Side-chain swaps in a nanobody designed against YaaA

The starting design was a 119-residue nanobody modelled against the loops and strands of YaaA, an S4 domain-containing protein from the Terrabacteria group. All structures, and all judgments of whether a swap strengthened, weakened or preserved binding, were computed rather than measured.

Target sequence: MIKEIKLTSEYITLGQFLKKESIISSGGQAKWYLQDNPVLLNGIKENRRGKKLRSGDKLEINQETYELR

Starting nanobody: QWQLVESGGGLVQAGGSLRLSCTASGFTLRNLTNGWYRQTAGNEREWVAFILSDGEIFYADSVKGRFTISRDNAKNTVYLQMNSLKPEDTAVYYCATTTIGRRNAETYWGQGTPVTVSS

This is the structural model for those sequences.
């Protein structure tokens, strides 16, 4: 199932996204989470919490797909 | 050894077509995430199209309606059919495959195949 997430600005970082979607409790957890949990950005492994996500990006996290618009 | 080898790039006039191929050796593409990405000098690689492990396909907005990704599991090959090419499609095209384990993922890249679209 694909979840659509509306951006309120030009971009959101991967760490901010994880917090916003309640995947992690605080931004400080992002680096640790990404080391142990696979995240794909547009089909590619992504482990950088500062990676900027923009409209049109597709994330796969915990077997769920997110579309940013 | 695990390899991805792209072919099919070259010089083409605007409005033309090219078909890129990416053949895997040493592993099977079936049920992996496979995709095409492109890069111009001084810029980050951008995604063009990819197939998720469950078979779902996505295209970048800039190529929708013009490009088609497909996979031939018997030939262990992923294709990118590029039609109605524009000068802005000029880039080095890379294929990539991502394996997803329980607690990790690894992305493997091809060497790249250059595409030049002249006006």
């Amino acid at each position: 199932m694909i979840k659509e997430i509306k951006l309120t600005s030009e971009y959101i970082t991967l760490g901010q996204f994880l917090k916003k979607e309640s995947i992690i409790s605080s931004g400080g957890q992002a680096k640790w989470y990404l080391q142990d949990n696979p995240v794909l950005l547009n089909g590619i492994k992504e482990n950088r919490r500062g990676k900027k996500l923009r409209s049109g990006d597709k994330l796969e996290i915990n077997q769920e797909t997110y579309e940013l618009r | 050894q695990w390899q991805l080898v792209e072919s099919g790039g070259g010089l083409v006039q605007a409005g033309g077509s090219l078909r890129l191929s990416c053949t895997a050796s040493g592993f099977t593409l079936r049920n992996l995430t496979n995709g095409w990405y492109r890069q111009t000098a001084g810029n980050e690689r951008e995604w063009v199209a990819f197939i998720l492990s469950d078979g779902e396909i996505f295209y970048a907005d800039s190529v929708k309606g013009r490009f088609t990704i497909s996979r031939d599991n018997a030939k262990n090959t992923v294709y990118l059919q590029m039609n109605s090419l524009k000068p802005e499609d000029t880039a080095v095209y890379y294929c990539a495959t991502t394996t997803i384990g329980r607690r990790n993922a690894e992305t493997y890249w091809g060497q790249g195949t250059p595409v030049t679209v002249s006006s």

Residues are numbered sequentially along each chain, not by an antibody scheme. The nanobody's CDR3 lay over target Leu40 and hydrogen-bonded to target Gly43 and Lys45, while framework residues Tyr37, Trp47 and Trp109 met target Asn42 and Ile44. CDR1 touched target Gly43, and CDR2 extended to target Ile2 and Lys58. Each variant was made from the best nanobody so far, called the baseline, and compared with it.

The first variant swapped Ala96 to Lys at the base of CDR3. Next to the baseline, it was predicted to bind far worse. Alanine had only grazed target Ile44, and with lysine no reliable binding pose emerged. A long, charged side chain probably could not fit beside that hydrophobic residue.

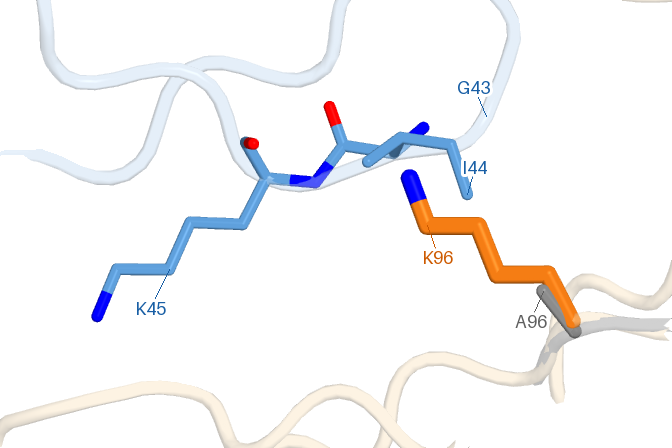
Ala96 to Lys is overlaid on the baseline pose, with the old side chain gray, the new one orange, and target Gly43, Ile44 and Lys45 blue. Only one of the repeated predictions is pictured each time, with dashes for its possible hydrogen bonds; the text goes by what most predictions agree on, which may be fewer bonds.

Swapping Ile100 to Val in CDR3 produced predicted binding about equal to the baseline's, and was not kept. Isoleucine had rested on target Leu40, and valine met both Leu40 and Pro38. Either branched hydrophobic residue seemed to suit this patch.

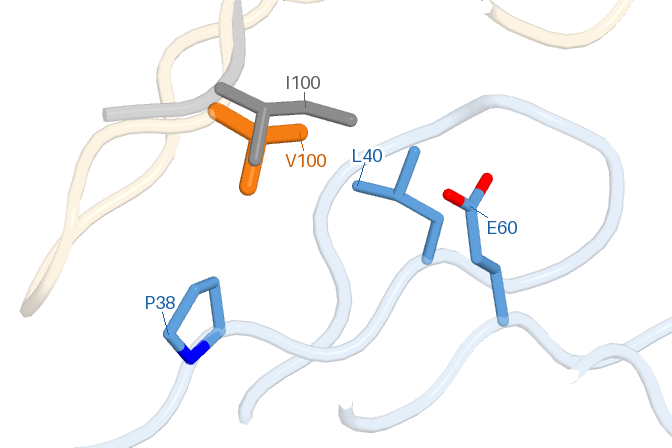
Ile100 to Val is shown with target Pro38, Leu40 and Glu60.

Between the baseline and a variant with Thr33 to Val in CDR1, the better predicted binder was the variant, which became the new baseline. Valine kept threonine's contact with target Gly43 and added Leu40. The two side chains have similar shapes, but valine has a methyl in place of the hydroxyl, likely a better neighbor for leucine.

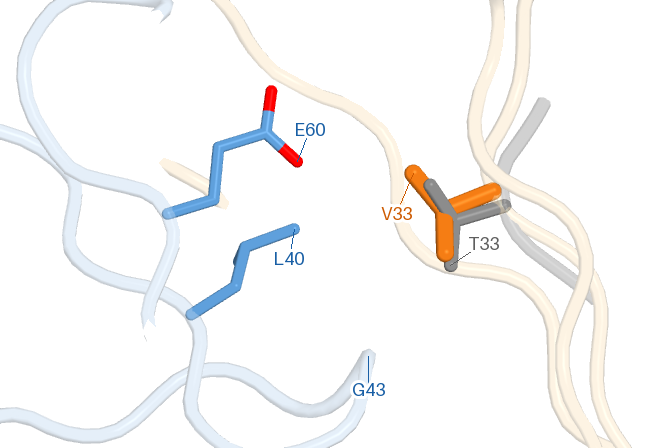
Thr33 to Val is shown with target Leu40, Gly43 and Glu60.

With Ile100 to Asp in CDR3, the nanobody was expected to bind far worse than the baseline. Isoleucine by now lay against target Pro38 and Leu40, whereas the variant could not be placed with confidence. Burying a carboxylate against these nonpolar residues would probably strip its water without offering a partner.

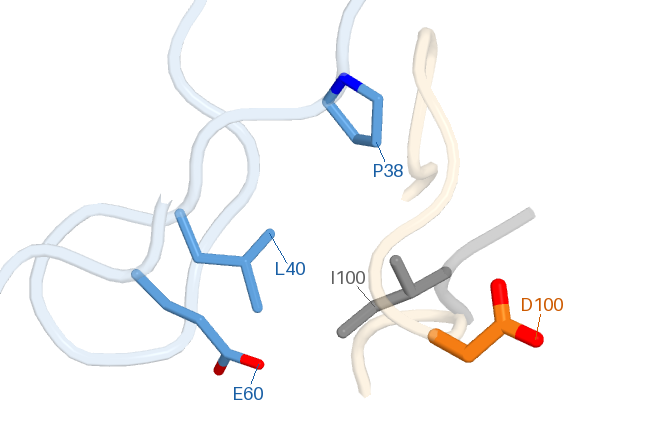
Ile100 to Asp is overlaid on the baseline pose near target Pro38 and Leu40.

Combining Asp54 to Arg in CDR2 with Thr99 to Arg and Arg103 to His in CDR3 produced tighter predicted binding, and all three entered the baseline. Arg54 hydrogen-bonded to the backbone of target Gln63, where the shorter aspartate had made no lasting contact. His103 settled against target Asp36, which arginine had only brushed in the baseline. Position 99 had no stable contact before or after. Either new interaction may have helped, but neither was tested alone.

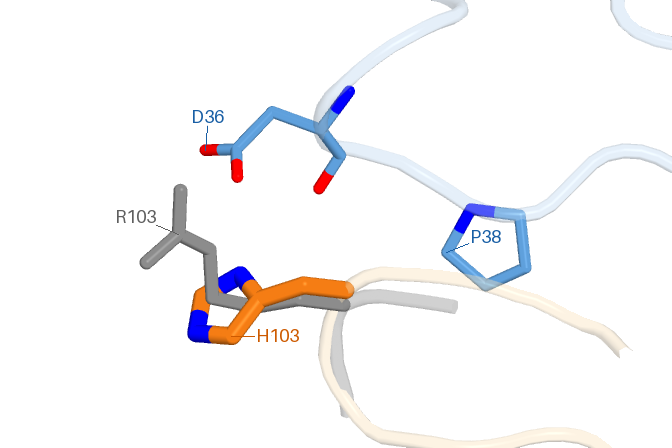
Arg103 to His is shown with target Asp36 and Pro38.

Of the baseline and a variant with Leu52 to His in CDR2, neither was clearly the better predicted binder, so leucine stayed. Histidine traded leucine's contact with target Thr65 for packing and a hydrogen bond with target Glu60, while binder Val33 lost target Leu40. The gains and losses may have cancelled.

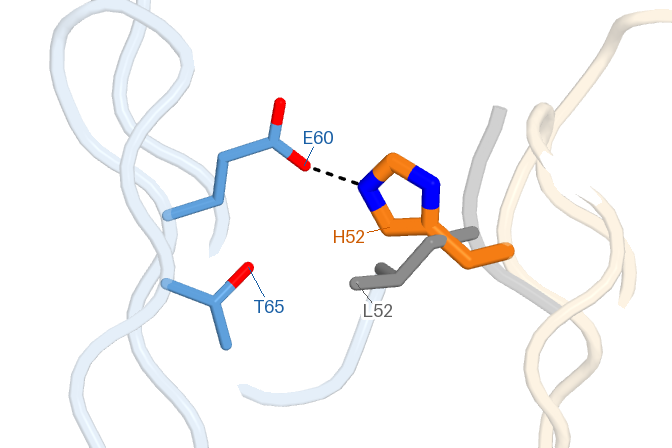
Leu52 to His is shown with target Glu60 and Thr65.

The next variant carried Phe50 to Tyr in CDR2, with Ala96 to Pro and Thr107 to Gln in CDR3. Beside the baseline, it was predicted to bind worse. Tyr50 kept target Asn42 and Gly43 but lost Lys58. Pro96 leaned more fully on target Ile44, Gln107 preserved threonine's contacts, and binder Trp47 and Leu52 picked up target Lys58 and Glu60, respectively. These contacts did not readily explain the decline.

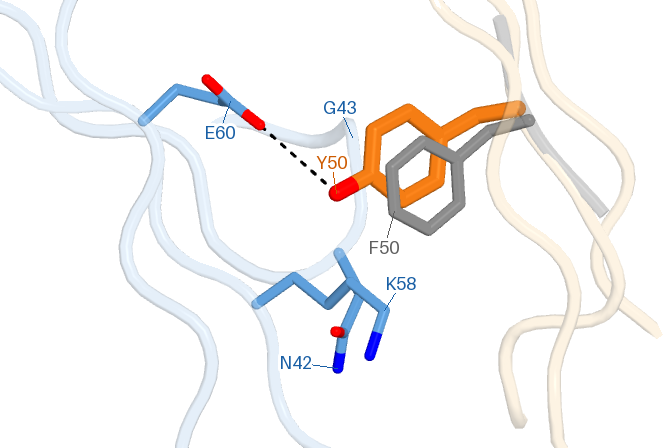
Phe50 to Tyr is shown with target Asn42, Gly43 and Lys58.

Phe50 to Ser in CDR2, together with Thr98 to Leu, Asn104 to Val and Ala105 to Gln in CDR3, produced far looser predicted binding. No dependable pose remained. In the baseline, Phe50 had covered target Asn42, Gly43 and Lys58, Thr98 had hydrogen-bonded to target Gly43, Asn104 had skimmed target Pro38, and Ala105 had sat against target Lys45. Losing the ring or the threonine hydroxyl was a plausible cause.

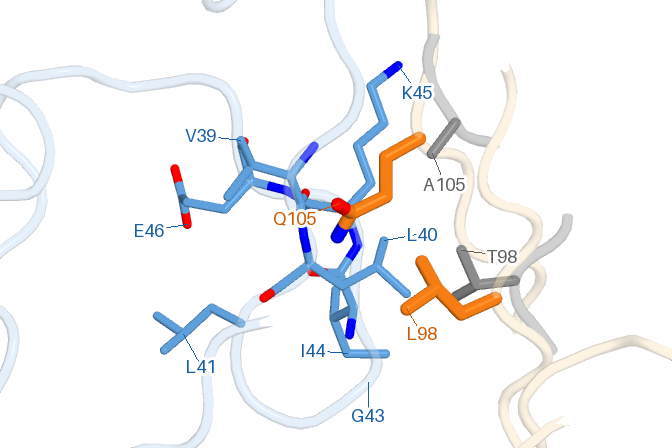
Ala105 to Gln and Thr98 to Leu are overlaid on the baseline pose near target Leu40, Gly43 and Lys45.

Another variant spanned the CDRs with Val33 to Thr, Ser53 to Asp, Phe58 to Arg and Glu106 to Gln. Of the two designs, the baseline was by far the better predicted binder, and the variant's placement was uncertain. Val33 had contacted target Leu40 and Gly43, and Phe58 target Lys58 and Thr65, while Ser53 and Glu106 made only glancing contacts. Lost nonpolar packing may have contributed.

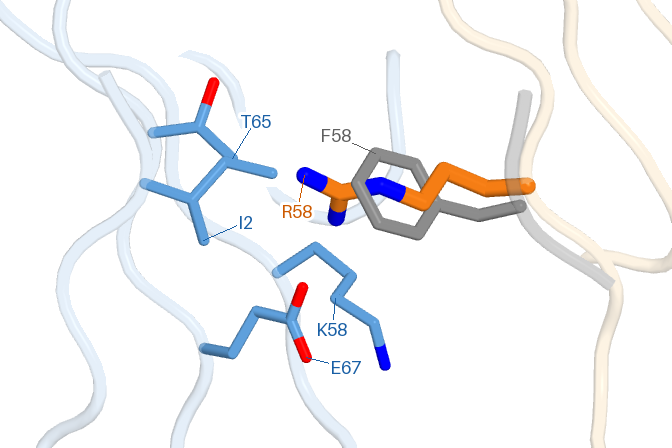
Phe58 to Arg is overlaid on the baseline pose near target Ile2, Lys58, Thr65 and Glu67.

Next to the baseline, a variant with Val33 to Glu in CDR1 was computed to bind far worse. Valine's fit against target Leu40 and Gly43 gave way to an unresolved pose. This site had accepted threonine and favored valine, so glutamate was probably too long, too highly charged, or both.

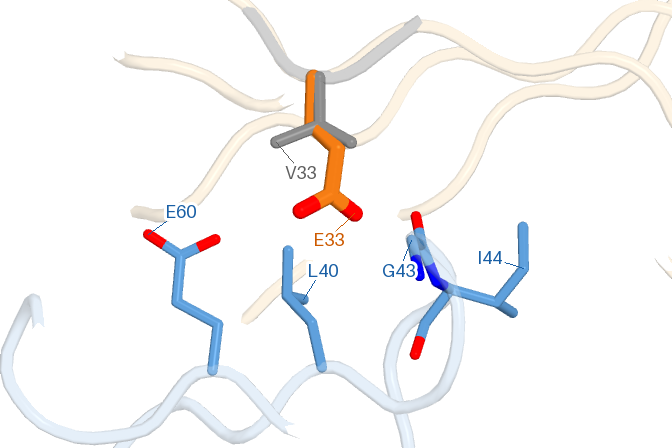
Val33 to Glu is overlaid on the baseline pose near target Leu40, Gly43 and Glu60.

Glu56 to Leu in CDR2, joined by Thr98 to Lys, Gly101 to Ile and His103 to Tyr in CDR3, produced much weaker predicted binding than the baseline. Glu56 had met target Ile2, Gly101 had grazed target Pro38, and His103 had rested on target Asp36, but the variant had no trustworthy pose for comparison. One possible cause was forcing lysine into Thr98's small place beside target Leu40 and Gly43.

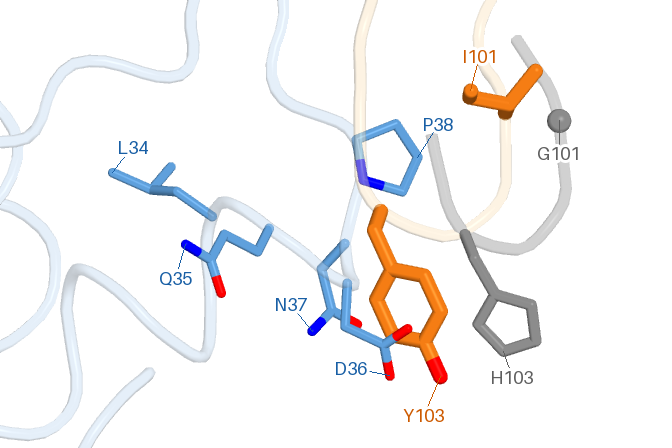
His103 to Tyr and Gly101 to Ile are overlaid on the baseline pose near target Gln35, Asp36, Asn37 and Pro38.

Between the baseline and a variant with Arg30 to Ser, Arg54 to Lys and Ile100 to Val, one in each CDR, the predictions favored neither, and the baseline stood. Position 30 made no lasting contact either way, and Val100 covered target Pro38 and Leu40 as isoleucine had. Lys54 only brushed target Gln63, suggesting that arginine's hydrogen bond there was not essential.

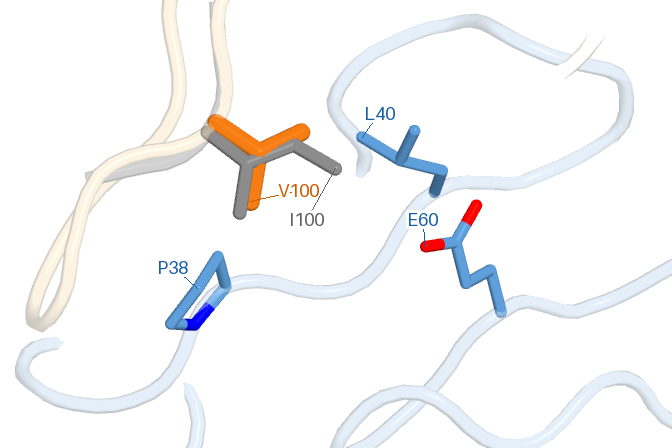
Ile100 to Val is shown beside target Pro38, Leu40 and Glu60.

A CDR3 variant with Gly101 to Val, Asn104 to Gln and Thr107 to Val was expected to bind worse than the baseline. Position 101 lost its faint contact with target Pro38, while position 104 kept its own. Val107 lay against target Ile44 and Lys45 but lacked threonine's hydrogen bond to the Lys45 backbone. That loss may have outweighed new CDR2 contacts with target Ile2, Glu60 and Thr65, though replacing a flexible glycine could also have strained the loop.

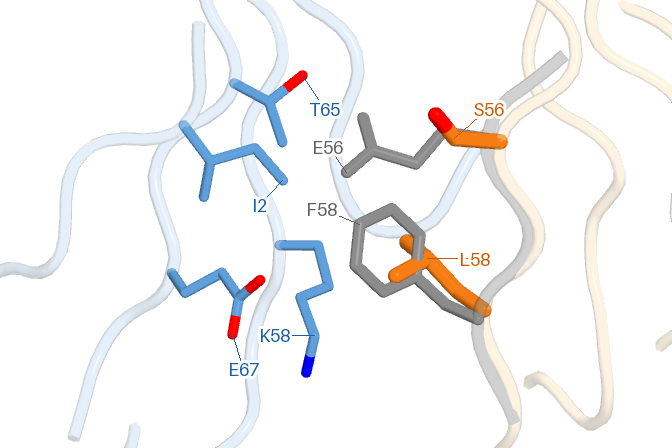
Phe58 to Leu and Glu56 to Ser are overlaid on the baseline pose near target Ile2, Lys58 and Thr65.

Separately, and just before that CDR3 variant, the same baseline received Val33 to Thr in CDR1, Glu56 to Ser and Phe58 to Leu in CDR2, and Glu106 to Arg in CDR3. These swaps produced far looser predicted binding and no convincing pose. They altered the side chains resting on target Leu40, Ile2, Lys58 and Thr65, and put a positive charge near target Lys45. Reduced packing and charge repulsion were both possible causes.

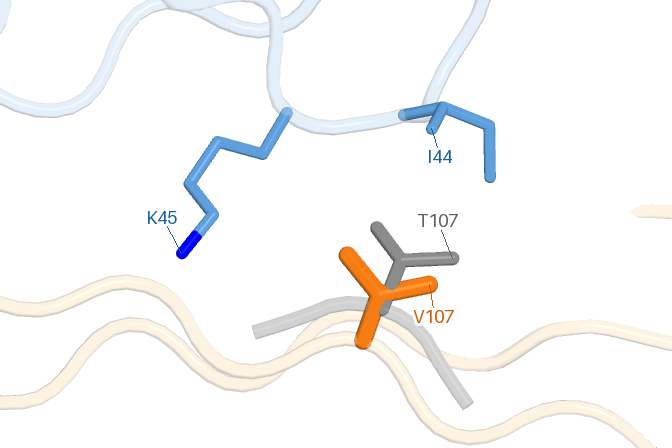
Thr107 to Val, from the CDR3 variant, is shown with target Ile44 and Lys45.

Of the baseline and a CDR2 variant with Arg54 to Leu, Glu56 to Phe and Phe58 to Arg, the better predicted binder was the baseline. Leu54 lost the hydrogen bond to target Gln63, and Phe56 stayed on target Ile2. Arg58 kept target Lys58 and exchanged Thr65 for a salt bridge with Glu67, while binder Leu52 and Ser53 gained contacts with target Glu60. The added polar interactions apparently did not repay what was lost.

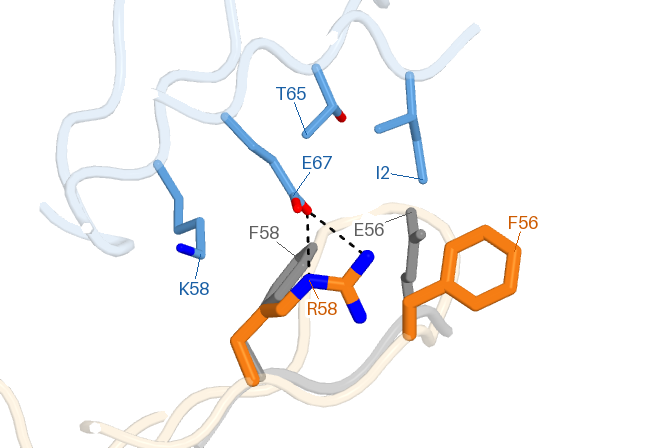
Phe58 to Arg and Glu56 to Phe are shown with target Ile2, Lys58, Thr65 and Glu67.

With Phe50 to His alone in CDR2, the nanobody was predicted to bind far worse than the baseline. Phenylalanine had spanned target Asn42, Gly43 and Lys58, and the variant found no secure placement. Histidine is also aromatic, but smaller and more polar, which suggested that this site needed a broad nonpolar ring.

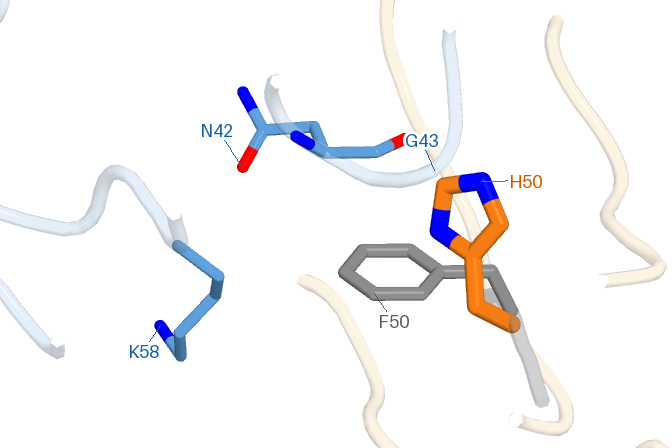
Phe50 to His is overlaid on the baseline pose near target Asn42, Gly43 and Lys58.

Leu29 to Ile in CDR1, Glu56 to Ile in CDR2, and Ile100 to Val and Asn104 to Asp in CDR3 together produced tighter predicted binding, and all were carried forward. Position 29 still had no stable contact, and Ile56 only skimmed target Ile2 and Thr65, where glutamate had rested on Ile2. Val100 retained target Pro38 and Leu40, and Asp104 grazed target Pro38 as asparagine had. The contacts did not account for the gain.

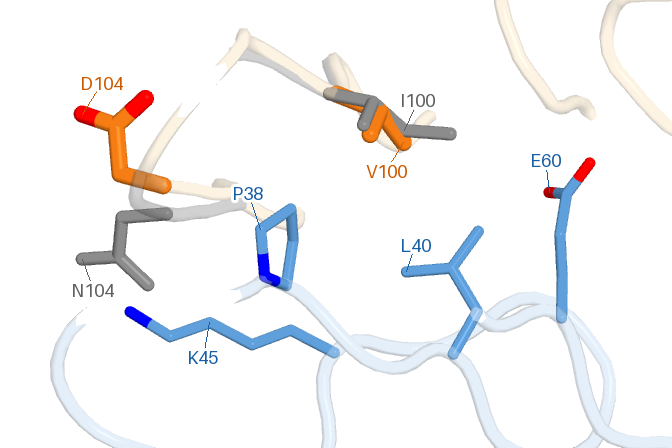
Ile100 to Val and Asn104 to Asp are shown with target Pro38, Leu40 and Lys45.

A further variant combined Arg54 to Tyr and Phe58 to Met in CDR2 with Thr98 to Gln and Arg102 to Trp in CDR3. Of the two designs, the baseline was much the better predicted binder, and the variant's pose was unreliable. Arg54 and Thr98 had hydrogen-bonded to the target backbone, Phe58 had covered target Ile2, Lys58 and Thr65, and Arg102 had made only passing contact. Disturbing Thr98 or Phe58 was a plausible explanation, though no swap was isolated.

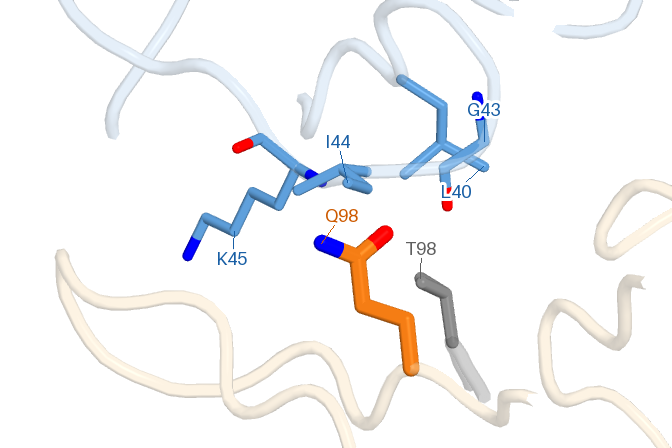
Thr98 to Gln is shown with target Leu40, Gly43, Ile44 and Lys45.

The best design overall carried Leu29 to Ile, Thr33 to Val, Asp54 to Arg, Glu56 to Ile, Thr99 to Arg, Ile100 to Val, Arg103 to His and Asn104 to Asp. It was predicted to bind far better than the starting nanobody, with a confidently modelled interface.

Final nanobody: QWQLVESGGGLVQAGGSLRLSCTASGFTIRNLVNGWYRQTAGNEREWVAFILSRGIIFYADSVKGRFTISRDNAKNTVYLQMNSLKPEDTAVYYCATTRVGRHDAETYWGQGTPVTVSS

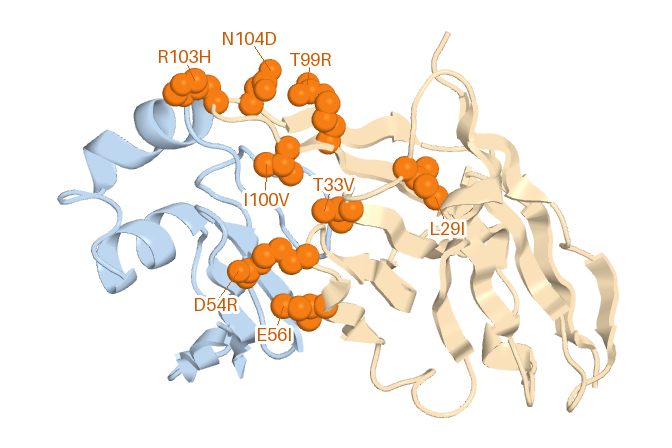
The final complex is shown with the target pale blue, the nanobody pale orange, and the side chains that differ from the start as orange spheres.

The predictions favored a binder that covered the target stretch from Pro38 to Lys45 with nonpolar side chains while hydrogen-bonding to its backbone. Single swaps gave the clearest preferences: valine at binder position 33 against target Leu40 and Gly43, phenylalanine at 50 across target Asn42, Gly43 and Lys58, and valine or isoleucine at 100 over target Pro38 and Leu40.

Combined swaps suggested, less firmly, keeping binder Phe58 for packing and Thr98 and Thr107 as compact hydrogen-bonding partners for the target backbone. Binder Ala105 and Glu106 engaged target Lys45, and framework Tyr37, Trp47 and Trp109 supported the interface but were never varied. Binder positions 30, 52 and 54 allowed some latitude. The predictions argued against charged side chains at binder positions 33, 96 and 100, against a smaller, more polar residue at 50, and, more tentatively, against a longer one at 98.